A tryptophan, set among β-strands with a tyrosine and a second tryptophan, is the most distinctive residue of the site considered here. The target is a bacterial cyclophilin TM1367-like domain-containing protein, and the binder is a helical minibinder of 88 residues.

Target sequence: MPTTVIIKTGALIIPAELNDSLSAKKLRTLLPLELSMSRWGDEYYGDCGIDVELSQEAREVMEVGELAVWPAGKALCIFFGPTPVSSGIEPRAVSPVNPVGKLTGHYDVMKKLGSSVHVRIEISK

Starting binder sequence: GLELFKKLFEAFKNAKDDDEFGEYLREKFKGVKEPEDMIKVIKNAEKDYKEAPEEMKKEPKELRKFFYFLKMFLGDLLAEIKERKKKQ

Predicted structure:
Amino acid sequence: MPTTVIIKTGALIIPAELNDSLSAKKLRTLLPLELSMSRWGDEYYGDCGIDVELSQEAREVMEVGELAVWPAGKALCIFFGPTPVSSGIEPRAVSPVNPVGKLTGHYDVMKKLGSSVHVRIEISK
Amino acid sequence: GLELFKKLFEAFKNAKDDDEFGEYLREKFKGVKEPEDMIKVIKNAEKDYKEAPEEMKKEPKELRKFFYFLKMFLGDLLAEIKERKKKQ
């Protein structure tokens, strides 16, 4: 069962949907979640404390708007465009990450945010 | 290898700030000129992080901060190398 969440940063509220993967279910158990996220190209990543293994579905090439977990760093990642290691317009992680969901709202505004953000992620009511 | 990873971690802890550590990394890896070689450096660093010895794991939050910075900075260096190759 997909889980609908909202991501709040400053005045922005961006809806997202978590998938049914084991990593996404684990992430849900951490909600509501507050974390600082650092920018890397059109990616934000931040330590959320999640404890999961690299999944069989792990990928380096992501879709625009995709959320993922990087197990080694216990990190949540949000991809909204190319990163420094992308070969074109595709979001690309440095190493494989577990896809956990997608942004469902307009995320172009994220490209205008700065080098770090503080986010709160909670289940949508 | 692991010996280099340990040296980078100590340099990170001894640096005054992120800028000083970044300059250290830029100097350390300035000889890496091929994208494939920088990709290997990044992958080796991830392996060393996952297999970090017990003495490094005594500072888990500092080790994670170090590895986040290292991963991102090496990614930036990789992007610079790719850009130079496109200009040639």

All structures and outcomes come from computational prediction, and none has been confirmed by experiment. Every mutation is in the binder, and each variant is made from and compared with the reference, the best design up to that point.

## Variant 1

Lys43→Asp in helix 3 and Arg64→Ile in helix 5 give a design that is predicted to bind worse. Both remove a positive charge, but neither the starting design nor the variant is placed reliably on the target, so no contact can account for the result.

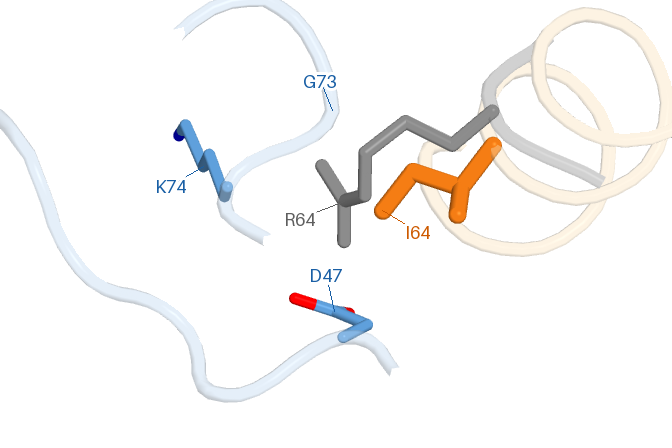
Arg64→Ile with target Asp47, Gly73 and Lys74; close-ups show the old side chain in gray, the new one in orange and target residues in blue. Throughout, dashed lines are the polar contacts of just the one model drawn; some don't hold up in repeat predictions, and the text doesn't count them.

## Variant 2

With Asp76→Phe in helix 5, the binder is predicted to bind worse. A short acid gives way to an aromatic ring, yet the binding mode remains uncertain and no partner can be assigned to either side chain.

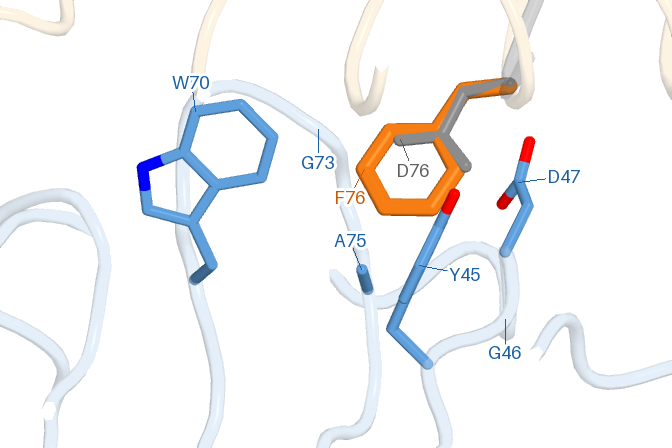
Asp76→Phe in superposed binders, with target Tyr45, Asp47 and Trp70.

## Variant 3

Glu46→Arg, a charge reversal in helix 3, worsens predicted binding. Without a dependable model of either complex, the cause is unresolved.

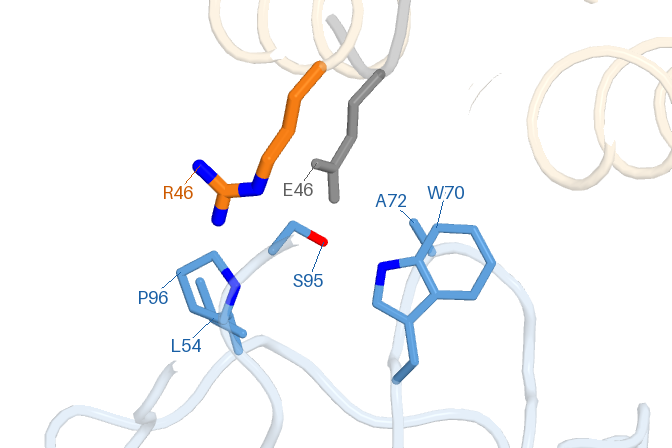
Glu46→Arg with target Trp70, Ala72, Ser95 and Pro96.

## Variant 4

A binder carrying Met72→Trp and Gly75→Ile is predicted to bind worse. The mutations add hydrophobic bulk about one turn apart on helix 5, but the extra surface does not settle the binder into a defined position.

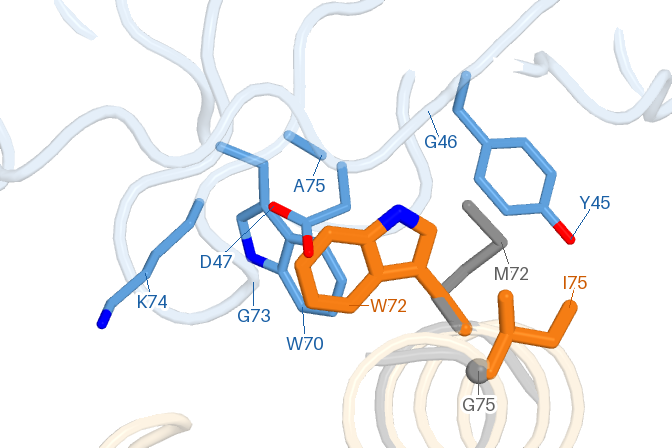
Met72→Trp and Gly75→Ile in superposed binders, with target Tyr45, Asp47 and Trp70.

## Variant 5

Pairing Glu46→Lys in helix 3 with Lys71→Arg in helix 5 makes predicted binding worse, and the orientation stays uncertain. Together with variant 3, this suggests that positive charge is unwelcome at binder position 46, although the second mutation may contribute.

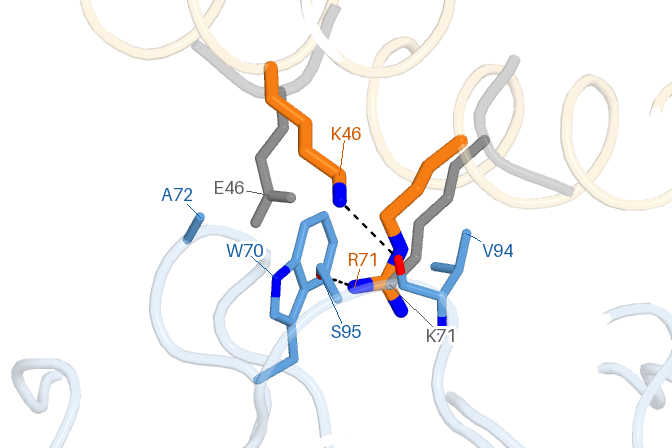
Glu46→Lys and Lys71→Arg with target Trp70, Val94 and Ser95.

## Variant 6

Lys50→Trp in helix 3 and Lys71→Ala in helix 5 leave predicted binding about the same. One lysine becomes a large ring and the other a methyl group, without a credible interface emerging. Neither mutation is kept.

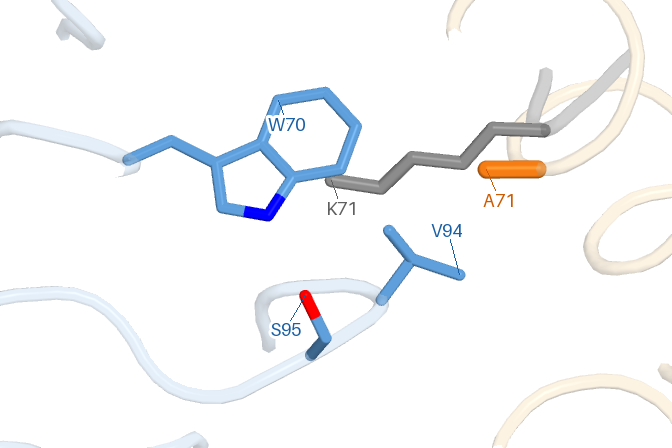
Lys71→Ala with target Trp70, Val94 and Ser95.

## Variant 7

When Lys43→His in helix 3 accompanies Gly75→Lys in helix 5, the design is predicted to bind worse. A positive charge in effect moves between helices, but the modelled complex is too uncertain to show why that matters.

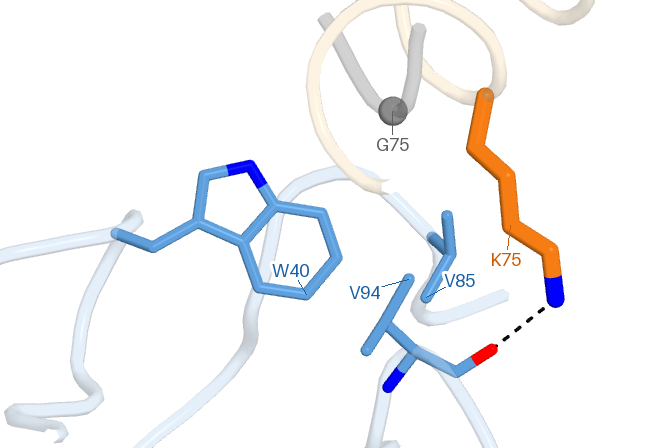
Gly75→Lys with target Trp40, Val85 and Val94.

## Variant 8

Lys82→Val, late in helix 5, yields a variant predicted to bind worse. The β-branched valine generally suits a helix less well than lysine, a possible cause that no reliable contacts are available to test. The starting design is still the reference.

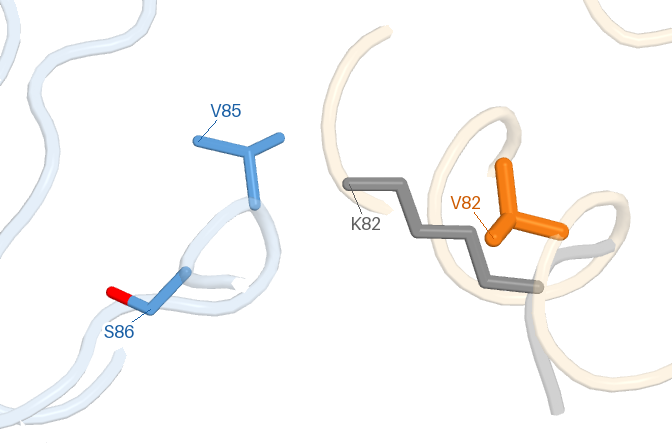
Lys82→Val with target Val85 and Ser86.

## Variant 9

With Tyr68→Met in helix 5, the design is predicted to bind better. The binder now takes a well-defined position, with Met68 lying against target Tyr45 and Trp70. A flexible, nonpolar thioether plausibly adapts to these rings more easily than a rigid tyrosine does. This variant becomes the reference.

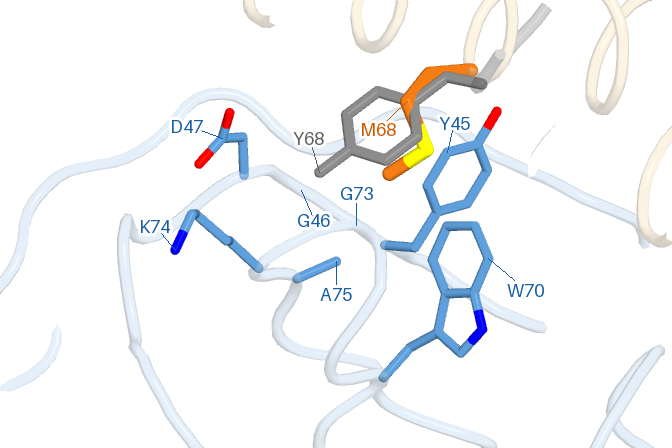
Tyr68→Met with target Tyr45, Trp70 and Gly73.

## Variant 10

Arg64→Asp in helix 5 produces a binder predicted to bind far worse. In the reference, Arg64 forms a salt bridge with target Asp47 and rests against target Gly73 and Lys74. With aspartate there, the binder no longer docks in a reliable way. The likely cause is that a long, complementary side chain has become a short one that would repel Asp47.

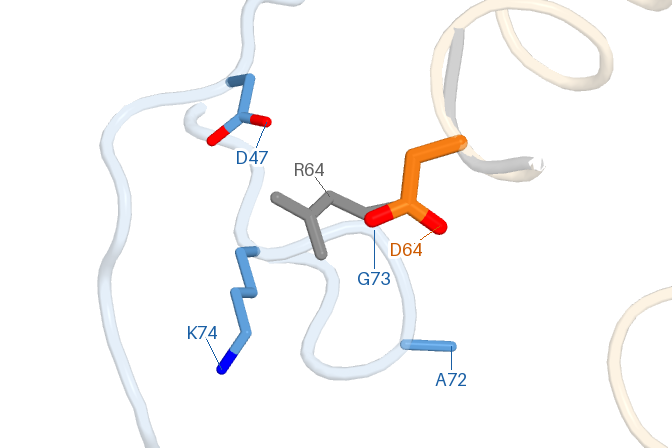
Arg64→Asp in superposed binders, with target Asp47, Gly73 and Lys74.

## Variant 11

Predicted binding is essentially unchanged by Lys71→Val and Met72→Asp, adjacent in helix 5. Valine touches target Val94, as the lysine does. Asp72 keeps the methionine's contact with target Tyr45, adds a hydrogen bond to it, and meets target Trp40 through packing and a backbone hydrogen bond.

Elsewhere, binder Lys43 gains a salt bridge to target Glu60 and a hydrogen bond to the backbone of target Val94, while binder Arg64 approaches the like charge of target Lys74. Gains and costs may cancel, and the reference is retained.

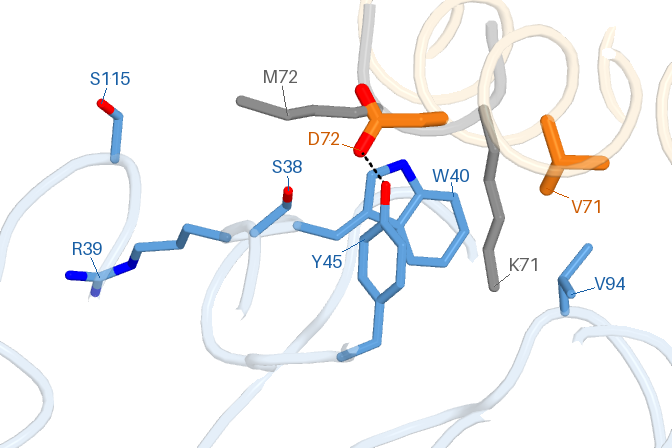
Lys71→Val and Met72→Asp with target Trp40, Tyr45 and Val94.

## Variant 12

The combination of Tyr49→Phe in helix 3 and Asp76→Arg in helix 5 is predicted to bind better. Tyr49 contacts target Ala72 and hydrogen bonds to its backbone. Phenylalanine gives up that bond but extends the packing to target Trp70 and Gly73, a surface suited to a nonpolar ring. Asp76 has no consistent partner, and Arg76 only grazes target Ser115.

Binder Ile42 and Lys50 also gain contacts with target Trp40 and Ala72, respectively, and binder Lys71 moves from target Val94 to Tyr45. Broader packing may explain the gain, though neither mutation can be credited alone. Both are carried forward.

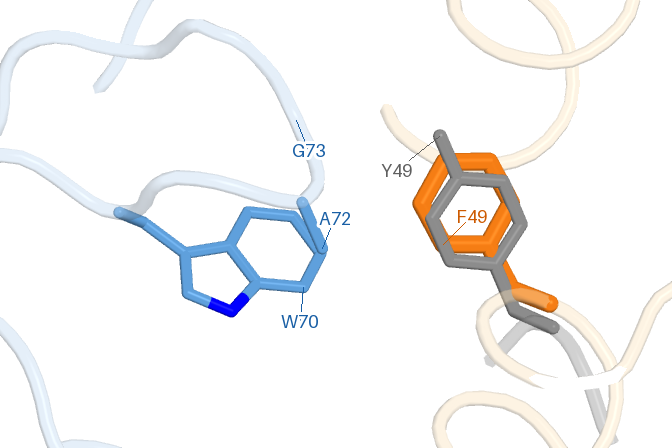
Tyr49→Phe with target Trp70, Ala72 and Gly73.

## Variant 13

Glu46→Asp in helix 3 and Pro60→Ser in helix 5 give a variant predicted to bind better. The shorter acid retains the contact with target Val94 and the hydrogen bond to target Ser95, but loses both packing and a hydrogen bond with target Trp70. Neither residue at binder position 60 steadily touches the target. The contacts thus do not explain the gain, and both mutations enter the reference.

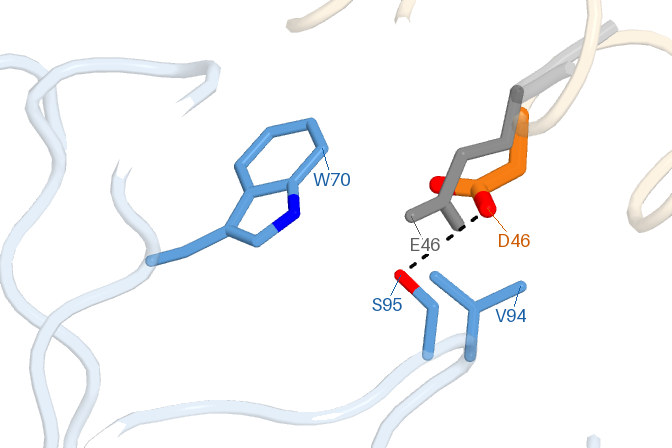
Glu46→Asp with target Trp70, Val94 and Ser95.

## Variant 14

With Phe49→His in helix 3 and Leu78→Ile in helix 5, the design is predicted to bind about as well as the reference. Histidine still meets target Trp70 and Ala72, though not Gly73, and isoleucine replaces leucine against target Pro84. Binder Met68 trades target Gly73 for Gly46, and binder Lys43 gains a hydrogen bond to the backbone of target Val94. Both mutations roughly preserve side-chain shape, which may explain the tolerance. Neither is adopted.

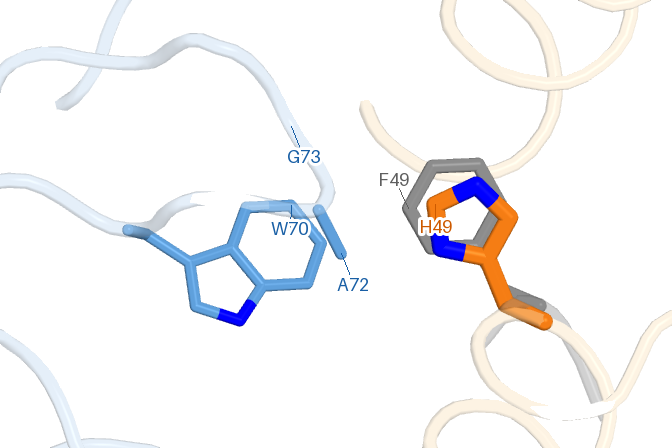
Phe49→His with target Trp70, Ala72 and Gly73.

## Variant 15

Ile42→Arg and Asp46→Ser, both in helix 3, make predicted binding far worse. In the reference, Ile42 lies against target Trp40, while Asp46 touches target Val94 and hydrogen bonds to target Ser95. The variant has no dependable binding mode. Putting a charge at a nonpolar contact, removing the acid, or both could be responsible.

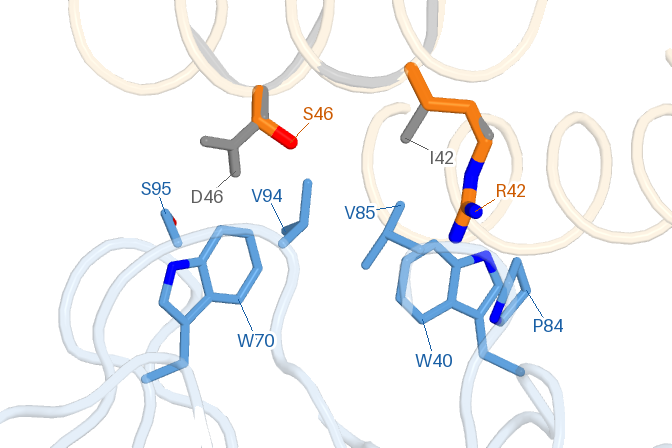
Ile42→Arg and Asp46→Ser in superposed binders, with target Trp40, Val94 and Ser95.

## Variant 16

A design with Lys43→Arg in helix 3 and Arg64→Met in helix 5 is predicted to bind far worse. Methionine preserves the packing against target Gly73 and Lys74 but cannot form the salt bridge to target Asp47. Whereas Lys43 only brushes target Val94, Arg43 hydrogen bonds to its backbone and pairs with target Glu60, while nearing the like charge of target Arg92. Binder Met72 also loses contact with target Ser38.

Read alongside variant 10, this suggests that position 64 needs charge as well as packing, although Arg43 may share responsibility.

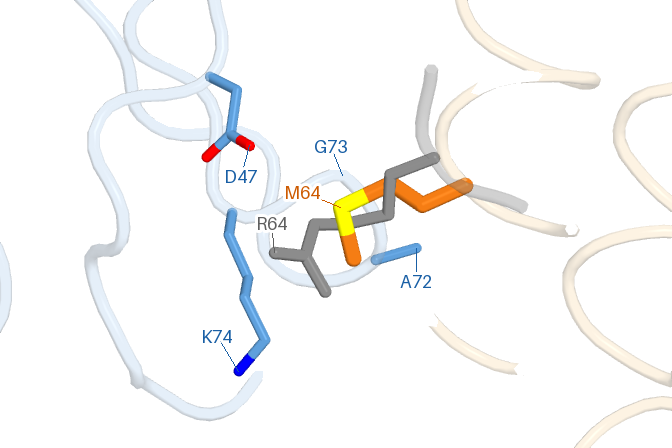
Arg64→Met with target Asp47, Gly73 and Lys74.

## Variant 17

After Lys71→Glu in helix 5, the binder is predicted to bind far worse. The lysine lies along target Trp40 and Tyr45 and forms a salt bridge with target Glu43. Glutamate keeps only the backbone hydrogen bond to Trp40, and binder Ile42 loses its contact with that tryptophan. Since uncharged residues at position 71 appear tolerated in earlier pairs, repulsion from Glu43 probably adds to the cost of the lost contacts.

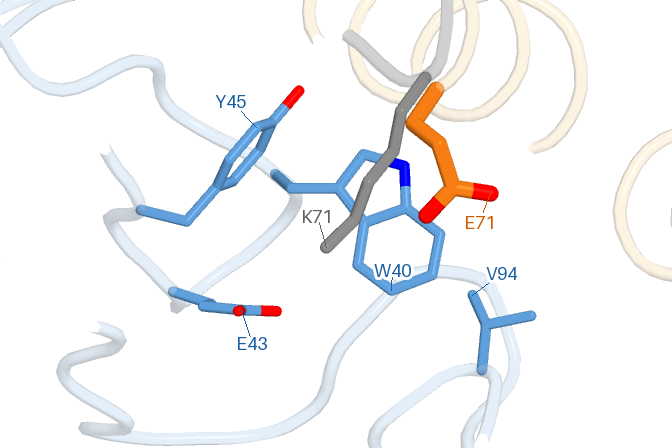
Lys71→Glu with target Trp40, Glu43 and Tyr45.

## Variant 18

Lys71→Met and Met72→Lys exchange two neighbors in helix 5, and the resulting design is predicted to bind better. The binder shifts on the target. Lys72 takes over the former role of Lys71, with a backbone hydrogen bond to target Trp40, packing against Trp40 and Tyr45, and a salt bridge to Glu43; it also reaches target Trp70. Where Met72 touches target Ser38 and makes a backbone hydrogen bond to Tyr45, the new Met71 settles against target Trp70 and Val94.

Binder Phe67 and Arg76 gain contacts with target Ala72 and Trp40, respectively, while binder Ile42 leaves target Trp40 and binder Asp46 leaves target Val94 and Ser95. The exchange appears to preserve the charge pair while letting helix 5 cover more nonpolar surface. Both mutations are kept.

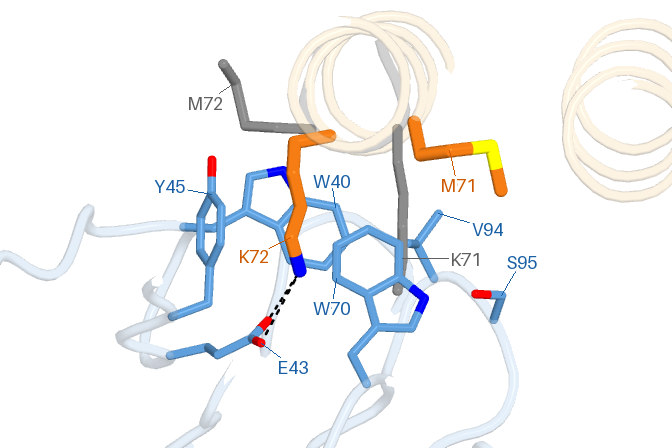
Lys71→Met and Met72→Lys in superposed binders, with target Trp40, Glu43, Tyr45, Trp70 and Val94.

## Variant 19

Leu2→Ala in helix 1 and Glu59→Asn in a loop make no appreciable difference to predicted binding. Neither position holds a persistent target contact before or after mutation, which fits the outcome. The reference stands.

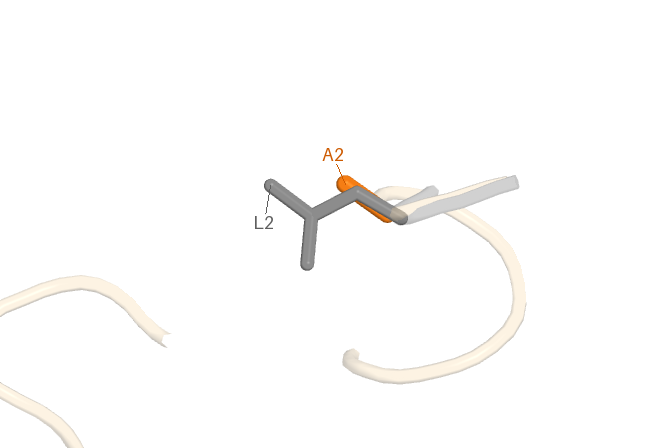
Leu2→Ala, with no target residue near enough to be drawn.

## The resulting design

The best design overall is variant 18, which carries Glu46→Asp, Tyr49→Phe, Pro60→Ser, Tyr68→Met, Lys71→Met, Met72→Lys and Asp76→Arg. It is predicted to bind far better than the starting design, and its interface is modelled with confidence.

Final binder sequence: GLELFKKLFEAFKNAKDDDEFGEYLREKFKGVKEPEDMIKVIKNADKDFKEAPEEMKKESKELRKFFMFLMKFLGRLLAEIKERKKKQ

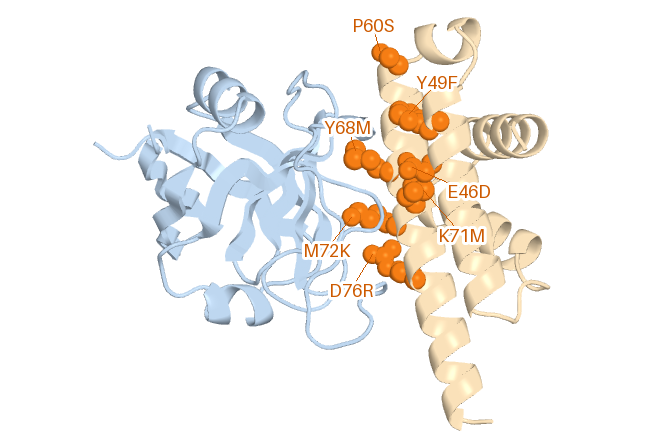
The whole final complex, with the target in pale blue, the binder in pale orange and side chains that differ from the start as orange spheres.

The predictions favor a binder that lays one helix across target Trp40, Tyr45 and Trp70. At its center they favor flexible nonpolar side chains: methionine rather than tyrosine at binder position 68, the only gain isolated to a single mutation, and methionine at 71 when lysine occupies 72. Around this core, binder Phe67 covers target Trp70 and Ala72, and Phe49 reaches Ala72 from helix 3. Binder Arg76 lies against target Trp40 and Pro84, and the small binder Ala79 also meets Pro84. These outer contacts are not tested individually.

Two long, positive side chains complete the favored interface, binder Arg64 pairing with target Asp47 and binder Lys72 with target Glu43. The predictions disfavor an acid in place of either carboxylate's basic partner and, less certainly, a nonpolar residue at position 64. In the backgrounds tried, they also disfavor a basic residue at 46 and the pairing of arginine at 42 with serine at 46. Overall, they favor adaptable nonpolar packing over the target's aromatic rings, flanked by positive charges that reach its two acids.